Designing a minibinder against Enhancer of rudimentary homolog

A tyrosine on a strand of Enhancer of rudimentary homolog meets several side chains of the starting design, a helical minibinder of 63 residues. Every structure and binding effect described here is computed, and none is measured.

Target: MSHTILLVQPTKRPEGRTYADYESVNECMEGVCKMYEEHLKRMNPNSPSITYDISQLFDFVDDLADLSCLVYRADTQTYQPYNKDWIKEKIYVLLRRQAQQAGK

Starting design: QIKKKYESKNEAIWELLKLVAKIPPGEDFEKVLKEYFTPEDIKILYKNFPNIMKSLEKYFSKQ

The predicted pose of the binder on its target:
């Protein structure tokens, strides 16, 4: 388990900065997806379900002024910072694996 | 480094989280806190963000 801290700055204004933490990288990546899904729910409050493709999610991530995470590494006993591109790659892997499981 | 009194709890926690990535292996988390934050800001951090502060202590204390 790798304690993972997500750092979010939605706009250039620092007042909107927020964080969340998770017990693993995968849970953190699921958290990024959930952040976008909640954004979509706010834009479409009467929709019973939310669907999107990965390019829409990545456009949302790219529009954030900053997105990064800190992942605890037990072998070095340090937190390693990772940027937006790394997060997008981990999300891609996660979503691809979930789609493979669903398609059987 | 000059200790800075932060104007808000959100500014203080954000600066701490940016610092976390720079803490070298083996460094004492309490020592780093006292080096970069005033005692007042340290109290504010623990009061307002107890879960993340406890997590940071946990992971650094395993050293």
């Amino acid at each position: 388990m790798s304690h993972t801290i997500l750092l979010v700055q939605p706009t250039k204004r620092p007042e909107g900065r927020t964080y969340a933490d998770y017990e693993s990288v995968n849970e953190c990546m699921e958290g990024v997806c959930k952040m976008y899904e909640e954004h979509l729910k706010r834009m479409n409050p009467n929709s019973p379900s939310i669907t999107y493709d990965i390019s829409q999610l990545f456009d949302f991530v790219d529009d954030l002024a900053d997105l990064s995470c800190l992942v605890y590494r037990a072998d070095t006993q340090t937190y390693q910072p990772y940027n937006k591109d790394w997060i997008k790659e981990k999300i891609y892997v996660l979503l691809r694996r979930q789609a493979q499981q669903a398609g059987k | 480094q000059i200790k800075k009194k932060y104007e808000s709890k959100n500014e203080a926690i954000w600066e701490l989280l940016k610092l976390v990535a720079k803490i070298p292996p083996g460094e004492d988390f309490e020592k780093v806190l006292k080096e970069y934050f005033t005692p007042e800001d340290i109290k504010i951090l623990y009061k307002n963000f107890p879960n993340i502060m406890k997590s940071l202590e946990k992971y650094f204390s395993k050293q």

That tyrosine is target Y79, and the binder reaches it and the neighboring strands mainly through helices 1 and 4. All mutations are in the binder. Each variant is built on, and compared with, the best design so far, called the working design.

Problem: What does W14L+F60V do to the starting design?

Solution: It ranks far worse. W14 in helix 1 lies against target L7, R17 and T18, and F60 in helix 4 against target Y79, but the variant cannot be placed reliably. Losing aromatic surface probably hurts, though neither mutation is tested alone.

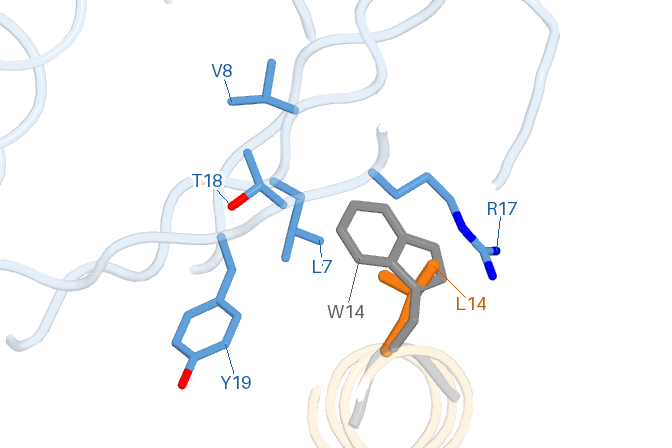
W14L, laid onto the earlier pose near target L7, R17 and T18, with the old side chain gray, the new one orange and target residues blue. These views use one predicted model apiece and draw its polar contacts as dashes; the description keeps to bonds found in a majority of the models.

Problem: How does F29I+S55A fare?

Solution: Predicted binding weakens sharply, leaving no dependable pose. F29 in helix 2 has no lasting target contact, while S55 in helix 4 only grazes target H3, D21 and Y79. F29 may support the fold, but the two effects cannot be separated.

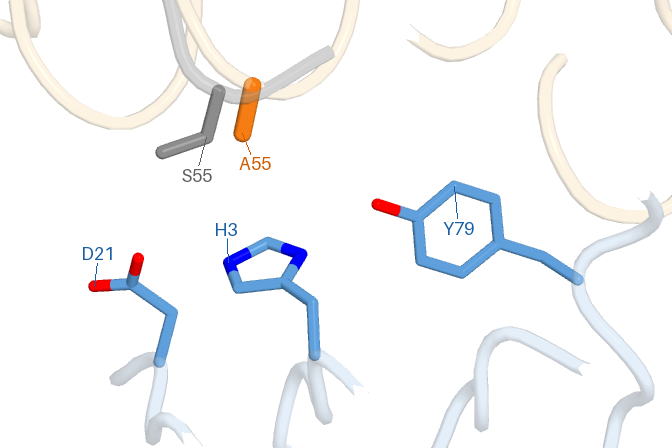
S55A with target H3, D21 and Y79.

Problem: What happens with S55I?

Solution: It ranks better and becomes the working design. Isoleucine rests against target H3, which serine hardly reaches, so the larger nonpolar side chain plausibly fills a gap. Elsewhere, binder K18 no longer sits close to the like charge of target R17, and binder Y59 loses a backbone hydrogen bond with target Y72.

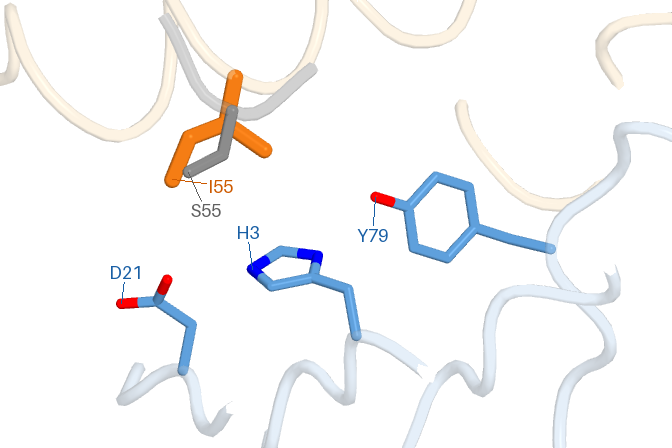
S55I with target H3, D21 and Y79.

Problem: What follows from E15Y+A21I, both in helix 1?

Solution: The modelled interaction gets weaker. Position 15 still only brushes target R17, position 21 still meets target P81, and binder K18 gains contact with target L7. These contacts do not explain the decline.

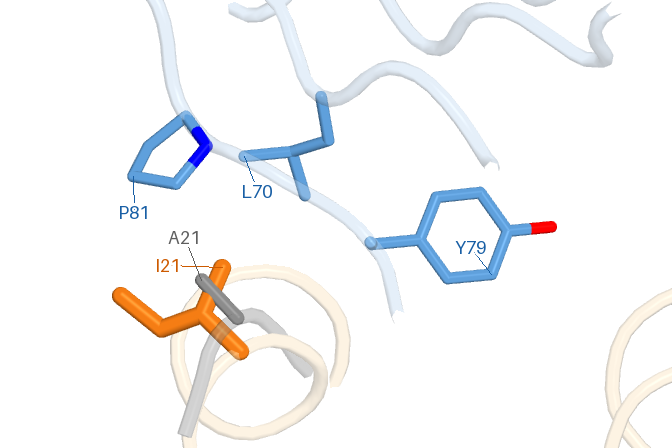
A21I with target L70, Y79 and P81.

Problem: How does L56Y in helix 4 compare?

Solution: It ranks far worse. L56 sits against target Y79, whereas the tyrosine variant finds no trustworthy placement. A large ring with a polar tip may fit poorly in this nonpolar spot.

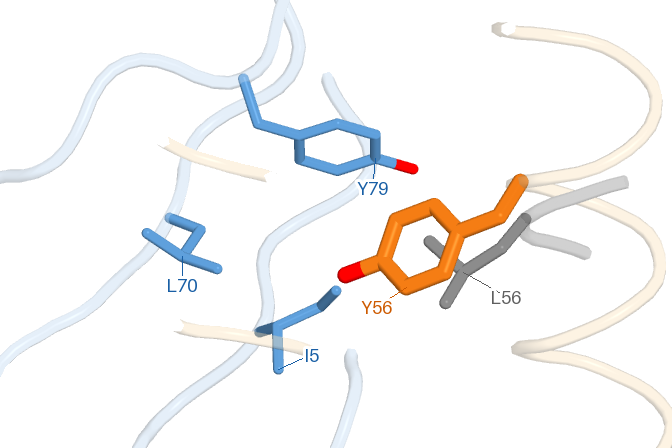
L56Y with target I5, L70 and Y79.

Problem: What is the effect of I23N, in the loop after helix 1?

Solution: It is predicted to weaken binding greatly, and the pose becomes uncertain. I23 only skims target T78, so its nonpolar side chain may matter more for holding the binder in shape.

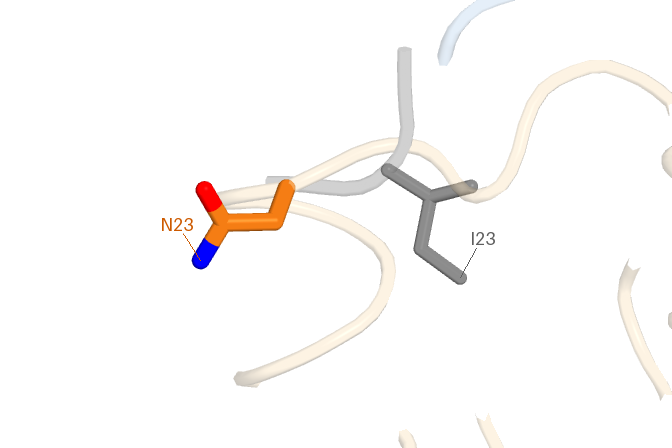
I23N, laid onto the earlier pose, with no target residue close enough to draw.

Problem: Where does K18S+L56F rank?

Solution: About level, so the working design stays. Serine gives up the salt bridge that K18 in helix 1 now forms with target D66, while F56 keeps target Y79 and adds target I5. Binder W14 loses target V8, and binder I52 loses target D21. Gains and losses may cancel. Since a ring is tolerated here, tyrosine's hydroxyl may be the difficulty in L56Y.

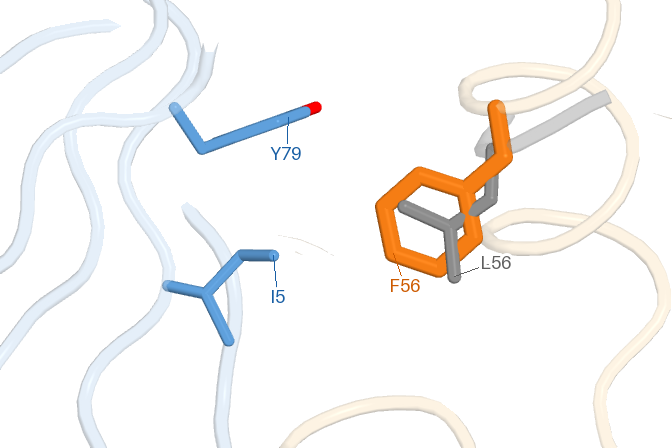
L56F with target I5 and Y79.

Problem: What does I55F do?

Solution: The modelled interaction gets much weaker. The contact between I55 and target H3 gives way to an unreliable pose, suggesting room for a medium side chain but not a rigid ring.

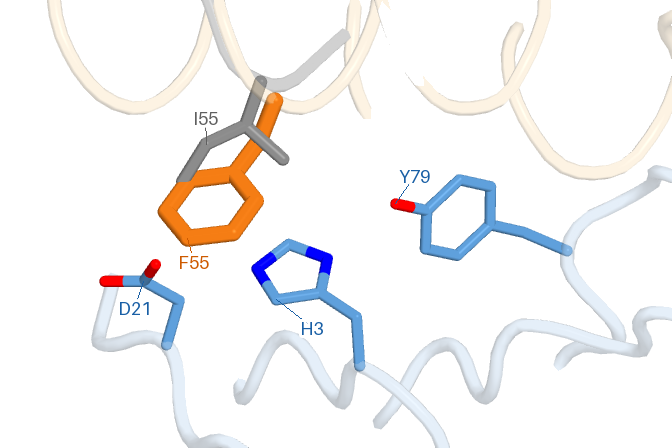
I55F with target H3, D21 and Y79.

Problem: How does N51R in helix 4 fare?

Solution: It is predicted to strengthen binding and is carried forward. Asparagine has no consistent partner, but the long, positive arginine forms a salt bridge with target D21, the likely source of the gain. Binder E11 also picks up target P14 and the backbone of target E15, despite nearing that residue's like charge. Binder I52 loses target I5 and D21, and binder L56 loses target Y79.

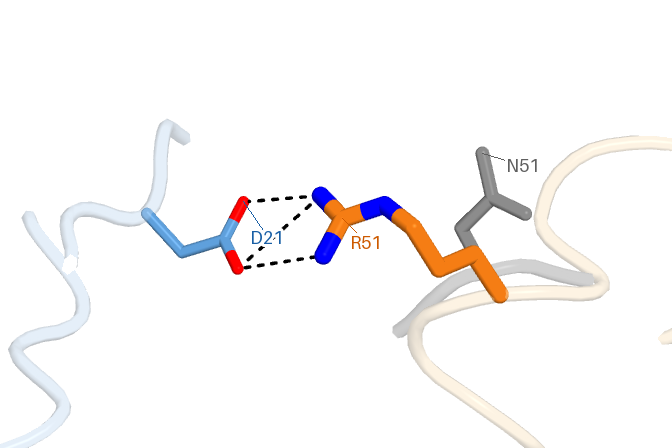
N51R with target D21.

Problem: What comes of Y36K+Y59N?

Solution: The variant ranks better, and both mutations join the working design. Position 36 in helix 2 has no regular target contact either way. In helix 4, Y59 leans on target Y72, T78 and Y79; N59 keeps Y72, adds a backbone hydrogen bond with it, and hydrogen-bonds to Y79. Binder A21 gains target L70, I52 regains its lost contacts, and E11 sheds its recent ones. A compact amide seems to suit these tyrosines, but neither mutation can be credited alone.

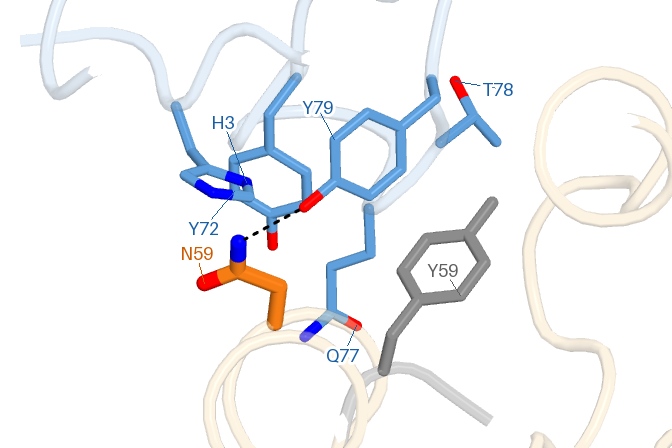
Y59N with target H3, Y72, Q77, T78 and Y79.

Problem: What happens with N59H?

Solution: Predicted binding weakens. Histidine touches target T78 and Y79 and bonds to the Y79 backbone, but abandons target Y72. Binder E11 and W14 gain contacts, while V20, A21 and I52 lose target Y79, L70 and I5, respectively. The ring apparently cannot reproduce asparagine's bonding geometry.

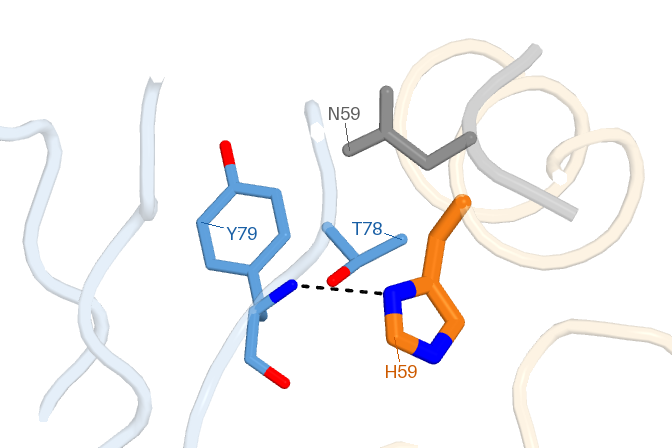
N59H with target T78 and Y79, the old binder laid onto the new pose.

Problem: How does E11D in helix 1 compare?

Solution: The ranking hardly moves, and the mutation is not kept. Aspartate turns a glancing contact with target R17 into a salt bridge, while binder F60 loses target Q77. A new charge pair evidently does not guarantee a gain.

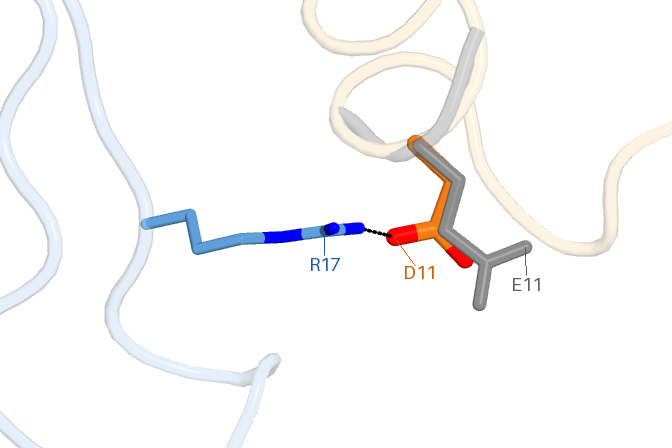
E11D with target R17.

Problem: What is the effect of N10Q in helix 1?

Solution: Predicted binding is essentially unchanged, and N10 stays. Neither amide engages the target steadily, so the extra length probably has little to act on.

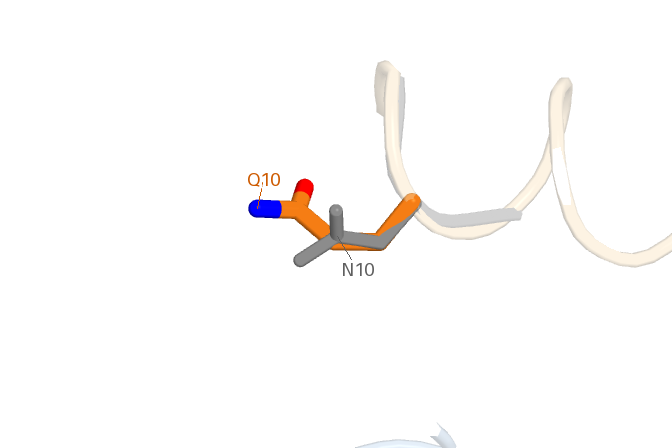
N10Q, with no target residue close enough to draw.

Problem: What does L56Y do in the present working design?

Solution: It ranks far worse. Where leucine meets target Y79, tyrosine also reaches T78 and bonds to the Y79 backbone, but the pose shifts. Binder L17, F49 and R51 gain contacts, yet the R51 salt bridge to target D21 breaks, binder A21 loses target L70, and binder I52 loses target Y19. Accommodating the hydroxyl seems to cost more than its bond returns.

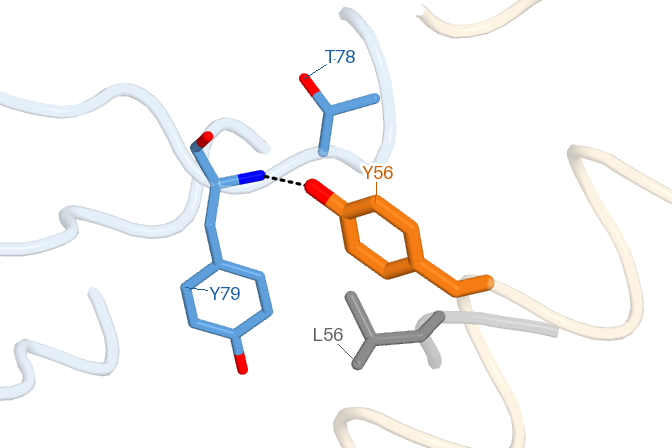
L56Y with target T78 and Y79, the old binder laid onto the new pose.

Problem: How does N10Q+L56Y fare?

Solution: The modelled interaction gets far weaker, and no credible pose remains to replace the contact of L56 with target Y79. N10Q alone is neutral and L56Y alone is damaging, so tyrosine is the probable cause.

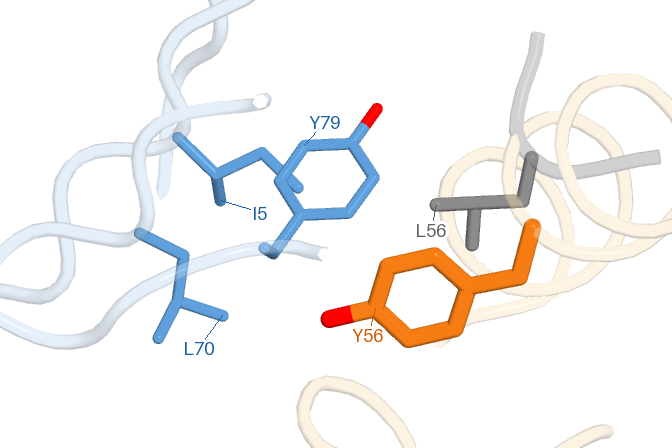
L56Y with target I5, L70 and Y79.

Problem: What follows from L16I in helix 1?

Solution: It ranks worse. Neither side chain holds a target contact, so the interface offers no explanation. Isoleucine branches near the backbone and may suit the helix less well.

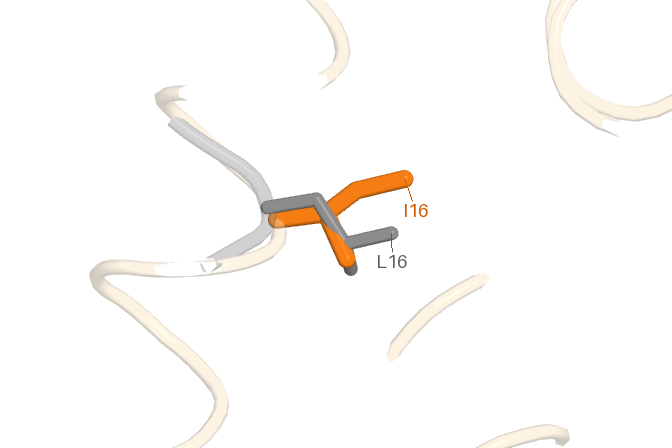
L16I, with no target residue close enough to draw.

Problem: Where does D41I in helix 3 rank?

Solution: On a par with the working design, which is retained. The position has no stable target contact with either side chain, which may be why removing its charge matters little.

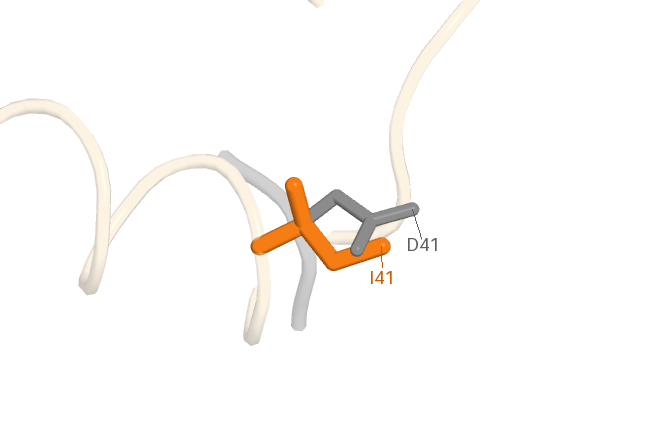
D41I, with no target residue close enough to draw.

The best design overall carries Y36K+N51R+S55I+Y59N. It ranks far better than the start, and its predicted interface is confident.

Final design: QIKKKYESKNEAIWELLKLVAKIPPGEDFEKVLKEKFTPEDIKILYKNFPRIMKILEKNFSKQ

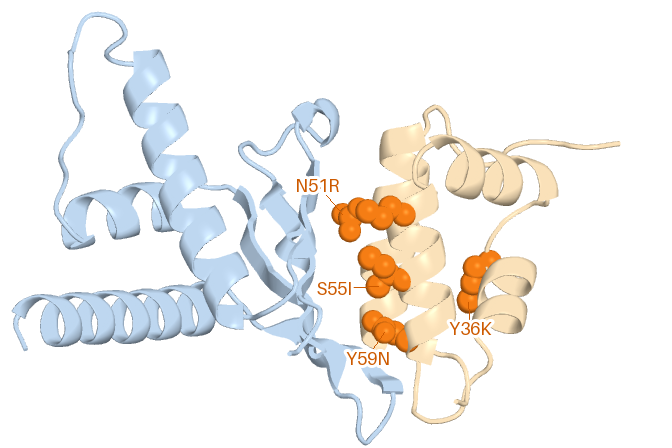
The final complex, with the target pale blue, the binder pale orange and side chains that differ from the start as orange spheres.

The predictions favor a nonpolar center bordered by well-placed polar groups. Binder I13, W14, L17, F49 and I52 cover the target patch formed by I5, L7 and Y19, while binder V20, A21, L56 and F60 cover target L70, Y79 and P81. Around these, the favored choices are arginine at binder position 51 for target D21, a medium nonpolar side chain at 55 for target H3, and asparagine at 59 for target Y72 and Y79. Binder K18 pairs with target D66, though its separate value is untested.

The predictions argue against tyrosine at binder position 56, phenylalanine at 55, histidine at 59, and shrinking W14 and F60 together. They also favor keeping binder L16 and I23, which seem to matter despite little or no contact with the target.